A glutamate on one of the target's helices offers its negative charge to an arginine of the binder. The target is a tyrosine-type recombinase/integrase from Enterobacteriaceae, and the binder is a nanobody of 112 residues.

The target sequence is: EKKEAQAENSGAYTFETIAREWHASNKRWSEDHRSRVLRYLELYIFPHIGSSDIRQLKTSHLLAPIKKVDASGKHDVAQRLQQRVTAIMRYAVQNDYIDSNPASDMAGALSTTKARHSPALPSSRYPE

The starting nanobody is: EVQLVESGGGLVQAGGSLRLSCVASGILLDDRASAWYRQPPGNERDWVATIHGDETDYADSVKGRFTVSRDNAKNTLYLQMNSLEPEDTATYYCWDSYYRIWGQGTLVTVSS

A model of the two together, with the target as the first chain:
């Protein structure tokens, strides 16, 4: 049988491939932040959708691993993952890999935490 | 014609070293992200390392043992692999983010 499994373009558009490209392009983050963003994607997102063709991912595919994290009680992690997955899909739209952002419909799908009103460090005033 | 051509694979004993090369033609590798992936027999392709400008990132399983680098004058991406173990056995692929293409791969077999 022909092995089209090594098909010339297969794997070129996996979620993981594009996410790692997106991550490498973000040079403004501190080194610790960059590492943490990638690590959380590796732990929670890539095992579920990393090998999927980004051009075929729908909102429900993107939400499923995020909802698992949220259901485990890690609500702040789930919200950060939702933000990162949305940014990755926006990057994919911006580079014409997909026509529209399926992550735009994820708003409100997760449990909302109230921790957002805590503490603001005044970090936006003293960026150092 | 745009191509990536990997070389340097082969059979090596555990604990040994290999240096893989990926020569690009028809494109410039420049400062965009370039990467190495590997596909163990019967498994999916796994990420190994990325280089983007001066930034490098590595899979945990290879940190401290593998080093990715790029020579823009030779339009070549390298992967130095040290302390090889049987688990490193795979076909290694070069990846270019600009054209979104793979090379044809070079097989590394690490014997115990």
């Amino acid at each position: 049988e022909k092995k089209e499994a090594q098909a010339e373009n297969s794997g070129a558009y996996t979620f993981e491939t594009i996410a790692r490209e997106w991550h490498a392009s973000n040079k403004r983050w501190s080194e610790d932040h960059r590492s943490r963003v990638l690590r959380y994607l590796e732990l929670y997102i890539f095992p579920h959708i990393g090998s999927s063709d980004i051009r075929q991912l729908k909102t429900s595919h993107l939400l499923a691993p995020i909802k698992k994290v949220d259901a485990s009680g890690k609500h702040d992690v789930a919200q950060r993952l939702q933000q990162r997955v949305t940014a990755i899909m926006r990057y994919a739209v911006q580079n014409d890999y997909i026509d529209s952002n399926p992550a735009s419909d994820m708003a409100g799908a997760l449990s909302t935490t109230k921790a957002r009103h805590s503490p603001a460090l005044p970090s936006s005033r003293y960026p150092e | 014609e745009v191509q990536l051509v990997e070389s340097g694979g082969g059979l090596v004993q555990a604990g040994g070293s290999l240096r893989l090369s990926c020569v690009a033609s028809g494109i410039l590798l420049d400062d965009r992200a370039s990467a190495w992936y590997r596909q163990p027999p019967g498994n999916e392709r796994d990420w190994v390392a990325t280089i983007h400008g001066d930034e490098t990132d590595y899979a945990d399983s290879v940190k401290g043992r593998f080093t990715v680098s790029r020579d823009n004058a030779k339009n070549t991406l390298y992967l130095q692999m040290n302390s090889l173990e049987p688990e490193d056995t795979a076909t290694y692929y070069c990846w270019d983010s600009y054209y979104r293409i793979w090379g044809q791969g070079t097989l590394v077999t690490v014997s115990s």

Every structure and binding outcome here comes from computation, with nothing measured. Numbering runs sequentially along each chain, without an antibody scheme. Each step makes replacements in the best nanobody so far, called the template.

We begin with D57N in CDR2 and S97D in CDR3. D57 forms a salt bridge with target R34, and S97 rests against that glutamate, target E21. How, does this pair change binding? It erodes predicted binding, and no reliable pose emerges. Losing a salt bridge could hurt, as could placing an acid beside E21, but we cannot separate the two.

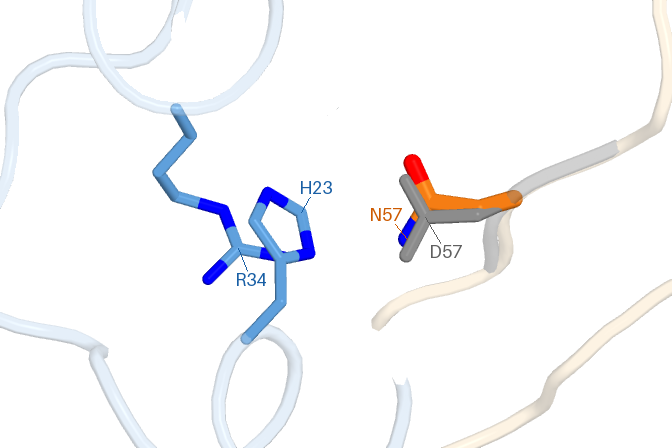
D57N near target H23 and R34, overlaid on the earlier pose, with the old side chain gray, the new one orange and target residues blue. In every panel, a dashed line is a polar contact in that particular model; only those that persist from model to model count as bonds in the text.

Now take S97R with R100W. S97 touches target E21, while R100 in CDR3 pairs with E21, lies against target Y13, and hydrogen-bonds to target Y97 and the A12 backbone. Is it true that binding changes very little? No, modelled binding deteriorates, and the placement becomes uncertain. An arginine at 97 apparently cannot stand in for the one removed.

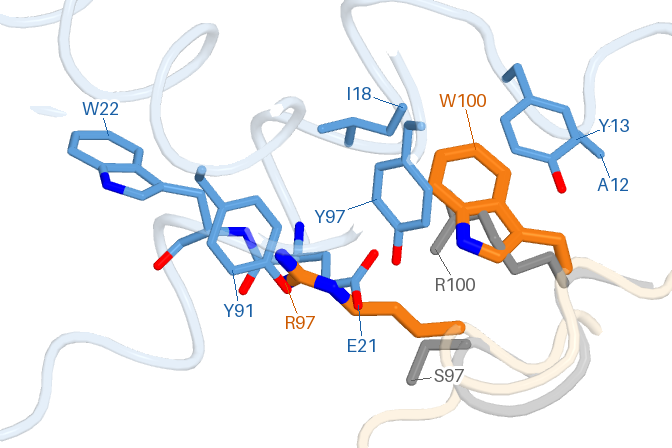
R100W and S97R overlaid on the earlier pose, near target Y13, E21 and Y97.

D57L and S97P again alter the partners of target R34 and E21. In what direction, if any, does binding move? Downward, by prediction, with no dependable pose. Leucine cannot form a salt bridge and proline restricts the backbone, so either could be responsible.

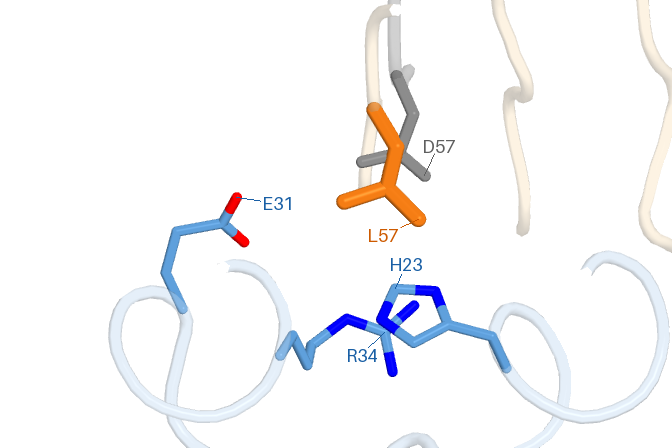
D57L beside target H23, E31 and R34.

H52 in CDR2 lies against target A24 and S25 and hydrogen-bonds to the A24 backbone. Would H52F, together with S97A beside target E21, make binding worse or better? Worse, the computation says, and it leaves the pose unresolved. Phenylalanine lacks histidine's polar nitrogens, though the alanine may share the blame.

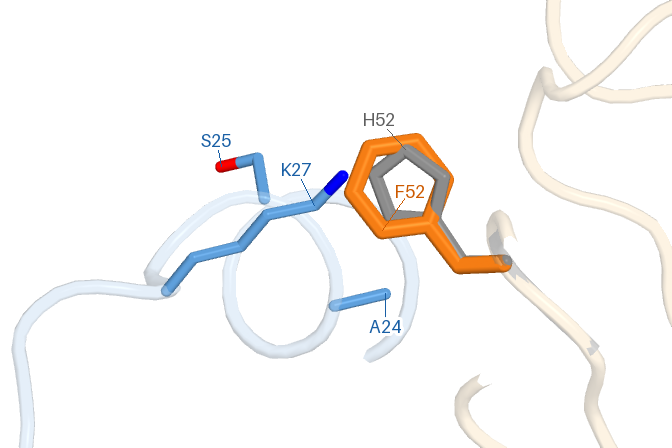
H52F overlaid on the earlier pose, near target A24, S25 and K27.

R32 in CDR1 only grazes target E21, which S97 also touches. How would you describe the impact of R32H with S97G? Positive, most likely: predicted binding improves, and this becomes the template. H32 makes no lasting contact, while the G97 backbone hydrogen-bonds to target Y97. Binder W95 gains a hydrogen bond to target E21, and binder R100 meets target I18. Glycine may let CDR3 settle closer, but the credit belongs to the pair.

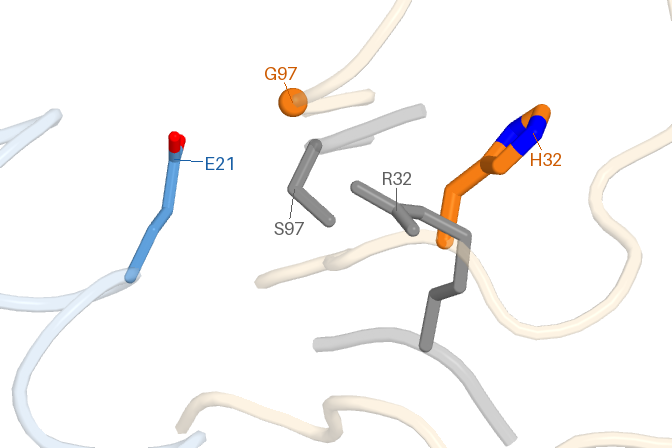
S97G and R32H with target E21.

E55 in CDR2 leans on target K27. Relative to the template, is the E55N variant a tighter or a looser binder? Tighter, as modelled, so we carry it forward. N55 hydrogen-bonds to the backbone of target A24 and N26. A short, neutral amide seems well suited to the backbone groups exposed where a helix gives way to a loop.

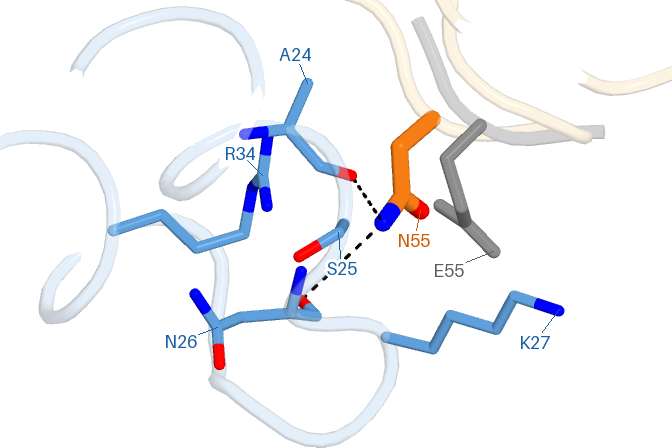
E55N among target A24, N26, K27 and R34.

Binder H52 now bonds to the backbone of target E21 and touches A24 and S25, while W95 in CDR3 contacts target A12 and bonds to E21. Briefly, what do H52Y and W95K do to binding? They erode it severely in the prediction, leaving no trustworthy pose. Lysine might pair with a glutamate, but it lacks tryptophan's broad ring, and tyrosine may crowd the helix.

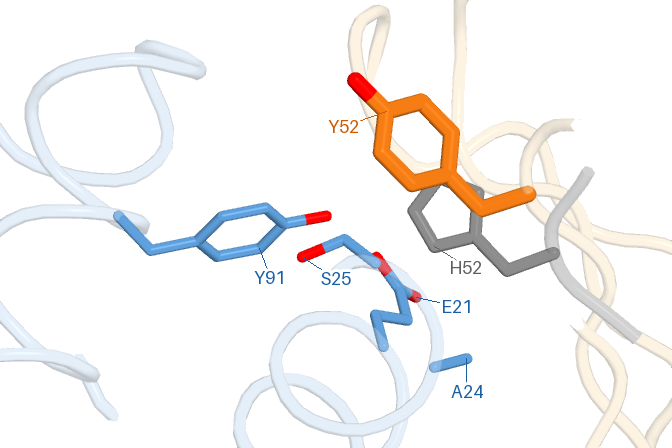
H52Y near target E21, A24 and S25.

H52N and R100F change that same histidine and the arginine that pairs with target E21. True or false: binding stays close to the template's? False; computed binding deteriorates sharply, and no clear placement survives. Phenylalanine supplies neither charge nor side-chain hydrogen bonds, a plausible cause, although H52N may contribute.

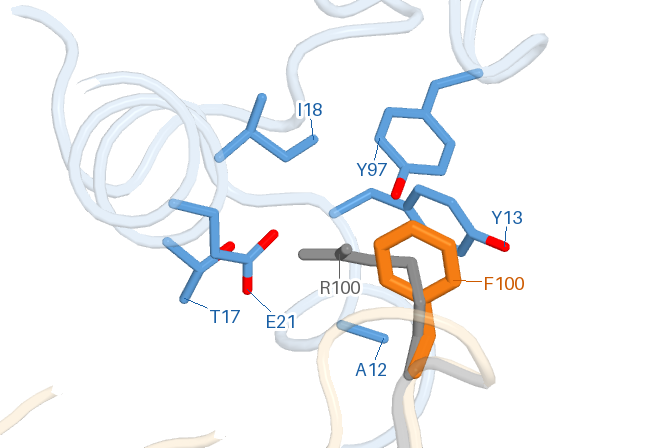
R100F overlaid on the earlier pose, near target Y13, E21 and Y97.

Consider R100Y alone, replacing a side chain that reaches target A12, Y13, T17, I18, E21 and Y97. Which way, if any, does binding go? Steeply downward in the model, again without a credible pose. Here the loss belongs to position 100, and it suggests that a ring with a hydroxyl cannot replace arginine's charge and spread of hydrogen bonds.

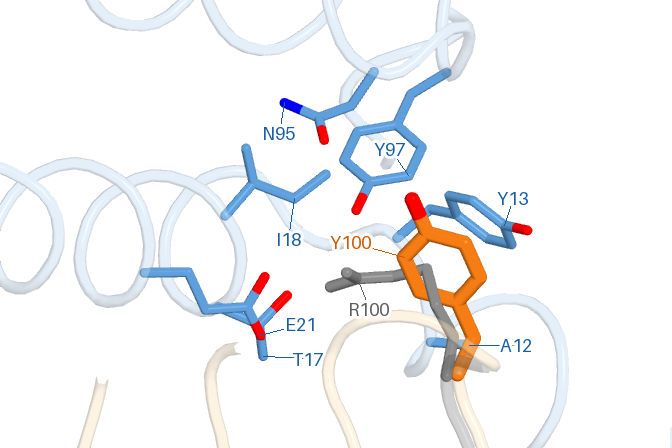
R100Y overlaid on the earlier pose, near target A12, Y13, E21 and Y97.

N55Y removes the amide that bonds to the backbone of target A24 and N26. Hypothetically, is the binder worse for it, or better? Worse, by prediction. Y55 lies against target A24 and R34 without those bonds. Binder W102 gains a hydrogen bond to the target S10 backbone, but binder H52 and D57 lose theirs to target E21 and H23. The ring probably displaces CDR2.

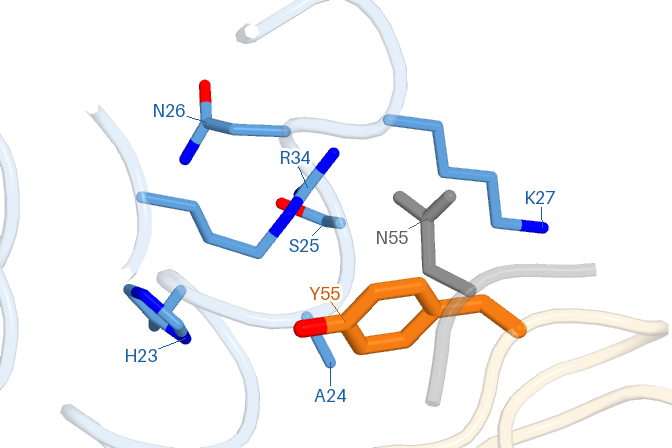
N55Y among target H23, A24, N26 and R34.

T50 in CDR2 brushes target R20 and A24, and the binder's G97 backbone bonds to target Y97. What impact would you expect from T50F with G97I? Strongly negative, most likely, since predicted binding falls far and the pose is unsettled. Both add bulk where there may be little room.

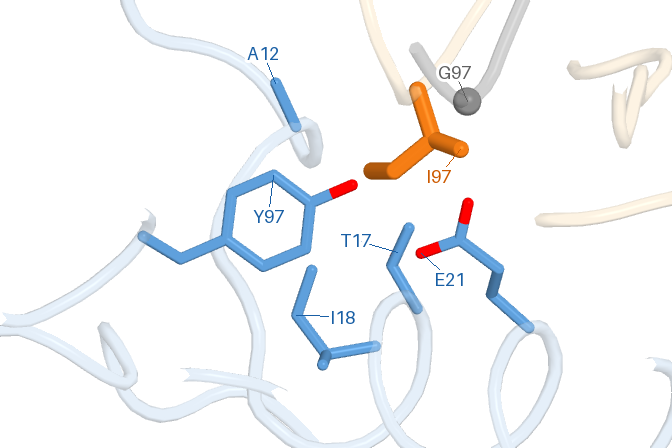
G97I near target T17, E21 and Y97.

N55K puts a long, positive side chain in place of the amide holding the target's A24 and N26 backbone. Is this variant tighter or looser than the template? Much looser, as computed. K55 merely rests against target K27, and binder H52 and D57 again lose their bonds to target E21 and H23. Besides giving up the backbone bonds, lysine may be repelled by target K27 and R34.

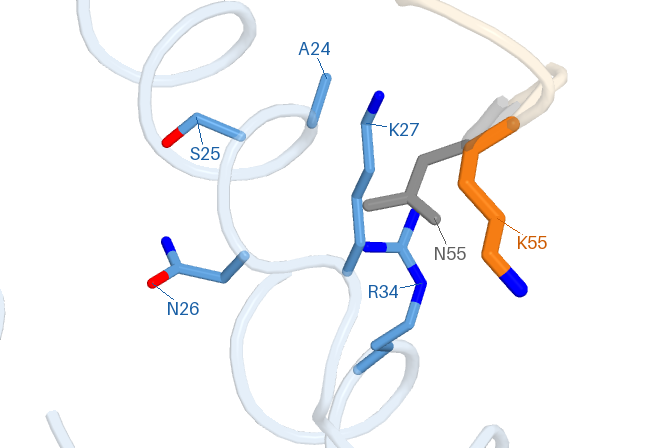
N55K among target A24, N26, K27 and R34.

L29 in CDR1 has no consistent contact with the target. How does L29S change binding? It boosts predicted binding and joins the template. S29 makes no steady contact either. The backbone of binder H52 gains a hydrogen bond to target K27, while the bonds from H52 to target E21 and from binder G97 to target Y97 disappear. These contacts do not explain the gain.

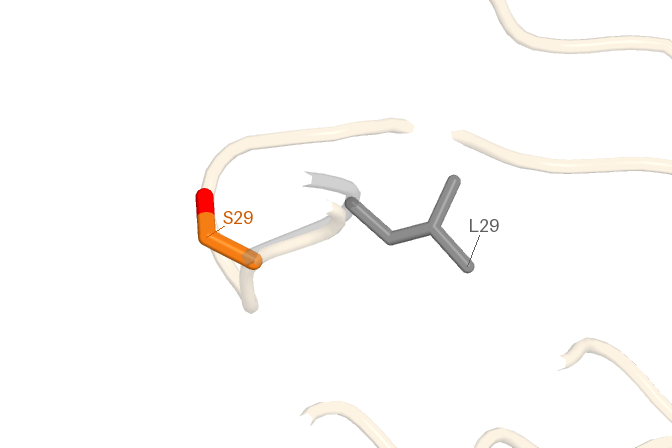
L29S, with no target residue close enough to draw.

Binder G97 now only skims target E21 and Y97. Is it true or false that G97Y makes very little difference? False; modelled binding deteriorates greatly. The new tyrosine presses on target R20 and E21, binder A33 loses touch with E21, and binder D60 comes near the like charge of target E42. The ring seems to wedge the nanobody into a poorer position.

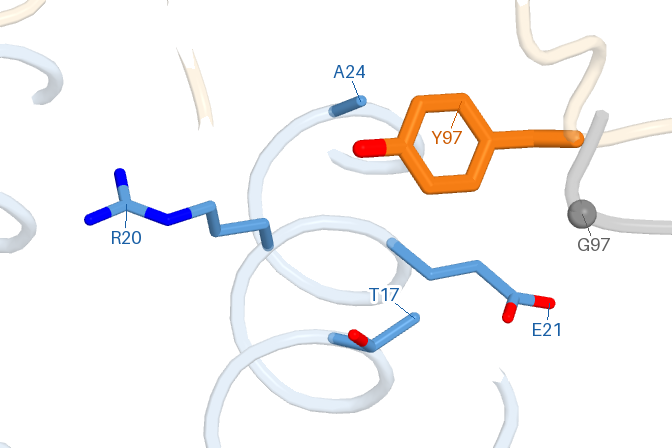
G97Y beside target T17, R20, E21 and A24.

Binder R100 still pairs with target E21 and bonds to target Y97 and the A12 backbone. In what direction would R100H move binding? Far downward, the prediction says. Histidine still touches target A12, Y13 and Y97 and bonds to Y97, but the salt bridge and the A12 bond are gone, as is binder W95's bond to E21. Filling this spot is apparently insufficient without arginine's reach and charge.

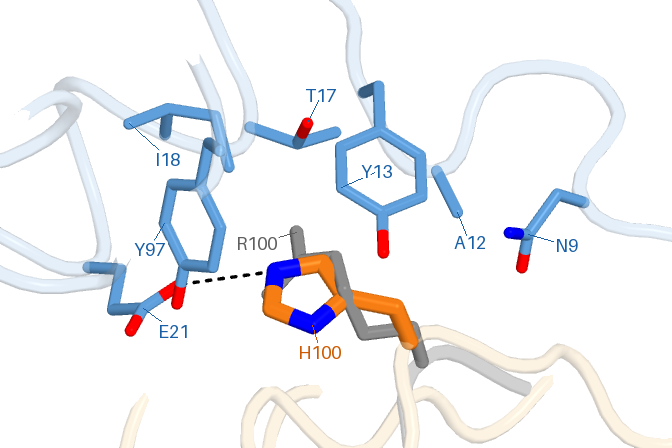
R100H among target A12, Y13, E21 and Y97.

W95Y and G97F replace the tryptophan that touches target A12 and bonds to E21, and the glycine that skims E21. Would binding be better or worse? Much worse by computation, with no convincing pose. Phenylalanine may crowd position 97 as tyrosine seems to, while the cost of changing W95 remains unknown.

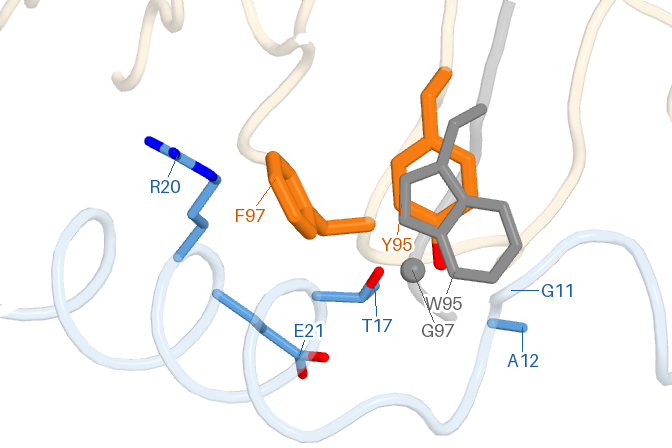
W95Y and G97F near target A12, T17, R20 and E21.

Binder H52 lies against target A24 and S25, its backbone bonded to K27. How would you rate the impact of H52L? Negligible, most likely: predicted binding is about the same, and the template keeps histidine. Leucine covers A24 and S25 without the K27 bond, suggesting that a moderate-sized contact matters more here than polarity.

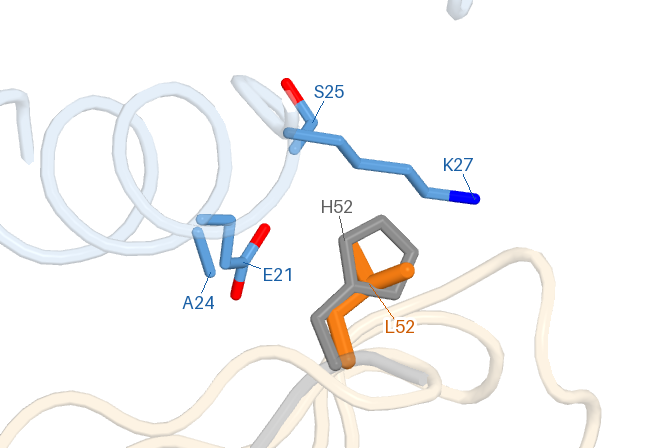
H52L beside target A24, S25 and K27.

T56 in CDR2 makes only glancing contact with target R34. Is the T56R variant a tighter or a looser binder? Neither; its expected affinity roughly matches the template's, and threonine stays. R56 also hardly reaches R34, so its charge probably sits too far out to matter.

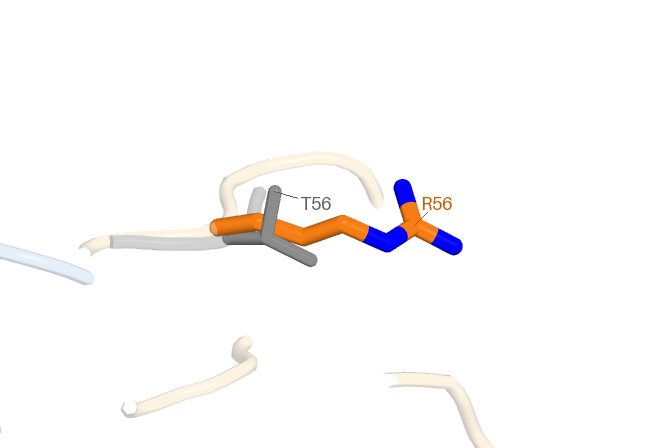
T56R, with no target residue near enough to show.

Binder N55 bonds to the target's A24 and N26 backbone and touches K27 and R34, while binder D57 bonds to target H23 and pairs with R34. What, briefly, do N55R and D57E do? They erode computed binding. E57 keeps both interactions and also touches target A24, whereas R55 loses the backbone bonds and brings its positive charge close to R34. That makes position 55 the likelier cause, though this step does not isolate it.

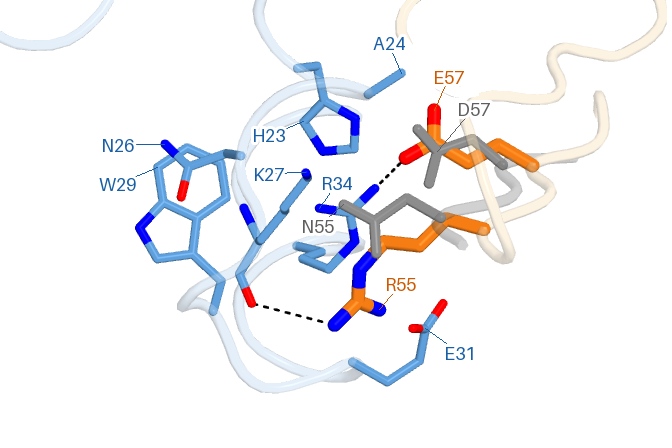
N55R and D57E among target H23, A24, N26 and R34.

The best design overall carries L29S, R32H, E55N and S97G. It is predicted to bind far better than the starting nanobody, and its interface is modelled with confidence.

Its sequence is: EVQLVESGGGLVQAGGSLRLSCVASGILSDDHASAWYRQPPGNERDWVATIHGDNTDYADSVKGRFTVSRDNAKNTLYLQMNSLEPEDTATYYCWDGYYRIWGQGTLVTVSS

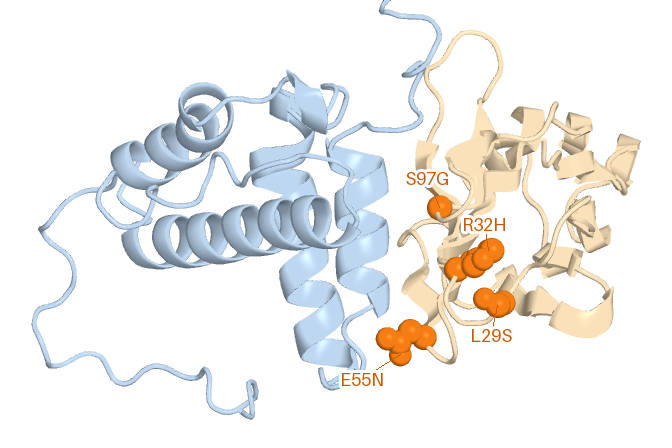
The final complex, with the target pale blue, the binder pale orange and the side chains that differ from the start as orange spheres.

So what does this target want from a binder? The predictions favor arginine at 100, pairing with target E21 and reaching A12, Y13 and Y97, with W95 also bonding to E21. They favor asparagine at 55 for the backbone of target A24 and N26. An acid at 57 meets target H23 and R34, framework W47 covers target R20 and L38, and binder A33 rests on E21, although these three positions, like 95, are never tested alone.

Elsewhere, the predictions favor glycine at 97, which arrives together with histidine at 32, and serine over leucine at 29 for reasons that remain unclear. Position 52 accepts histidine or leucine, and 56 accepts threonine or arginine. They disfavor aromatic substitutes at 100, bulk at 97, and a large or positive side chain at 55, beside the target's K27 and R34.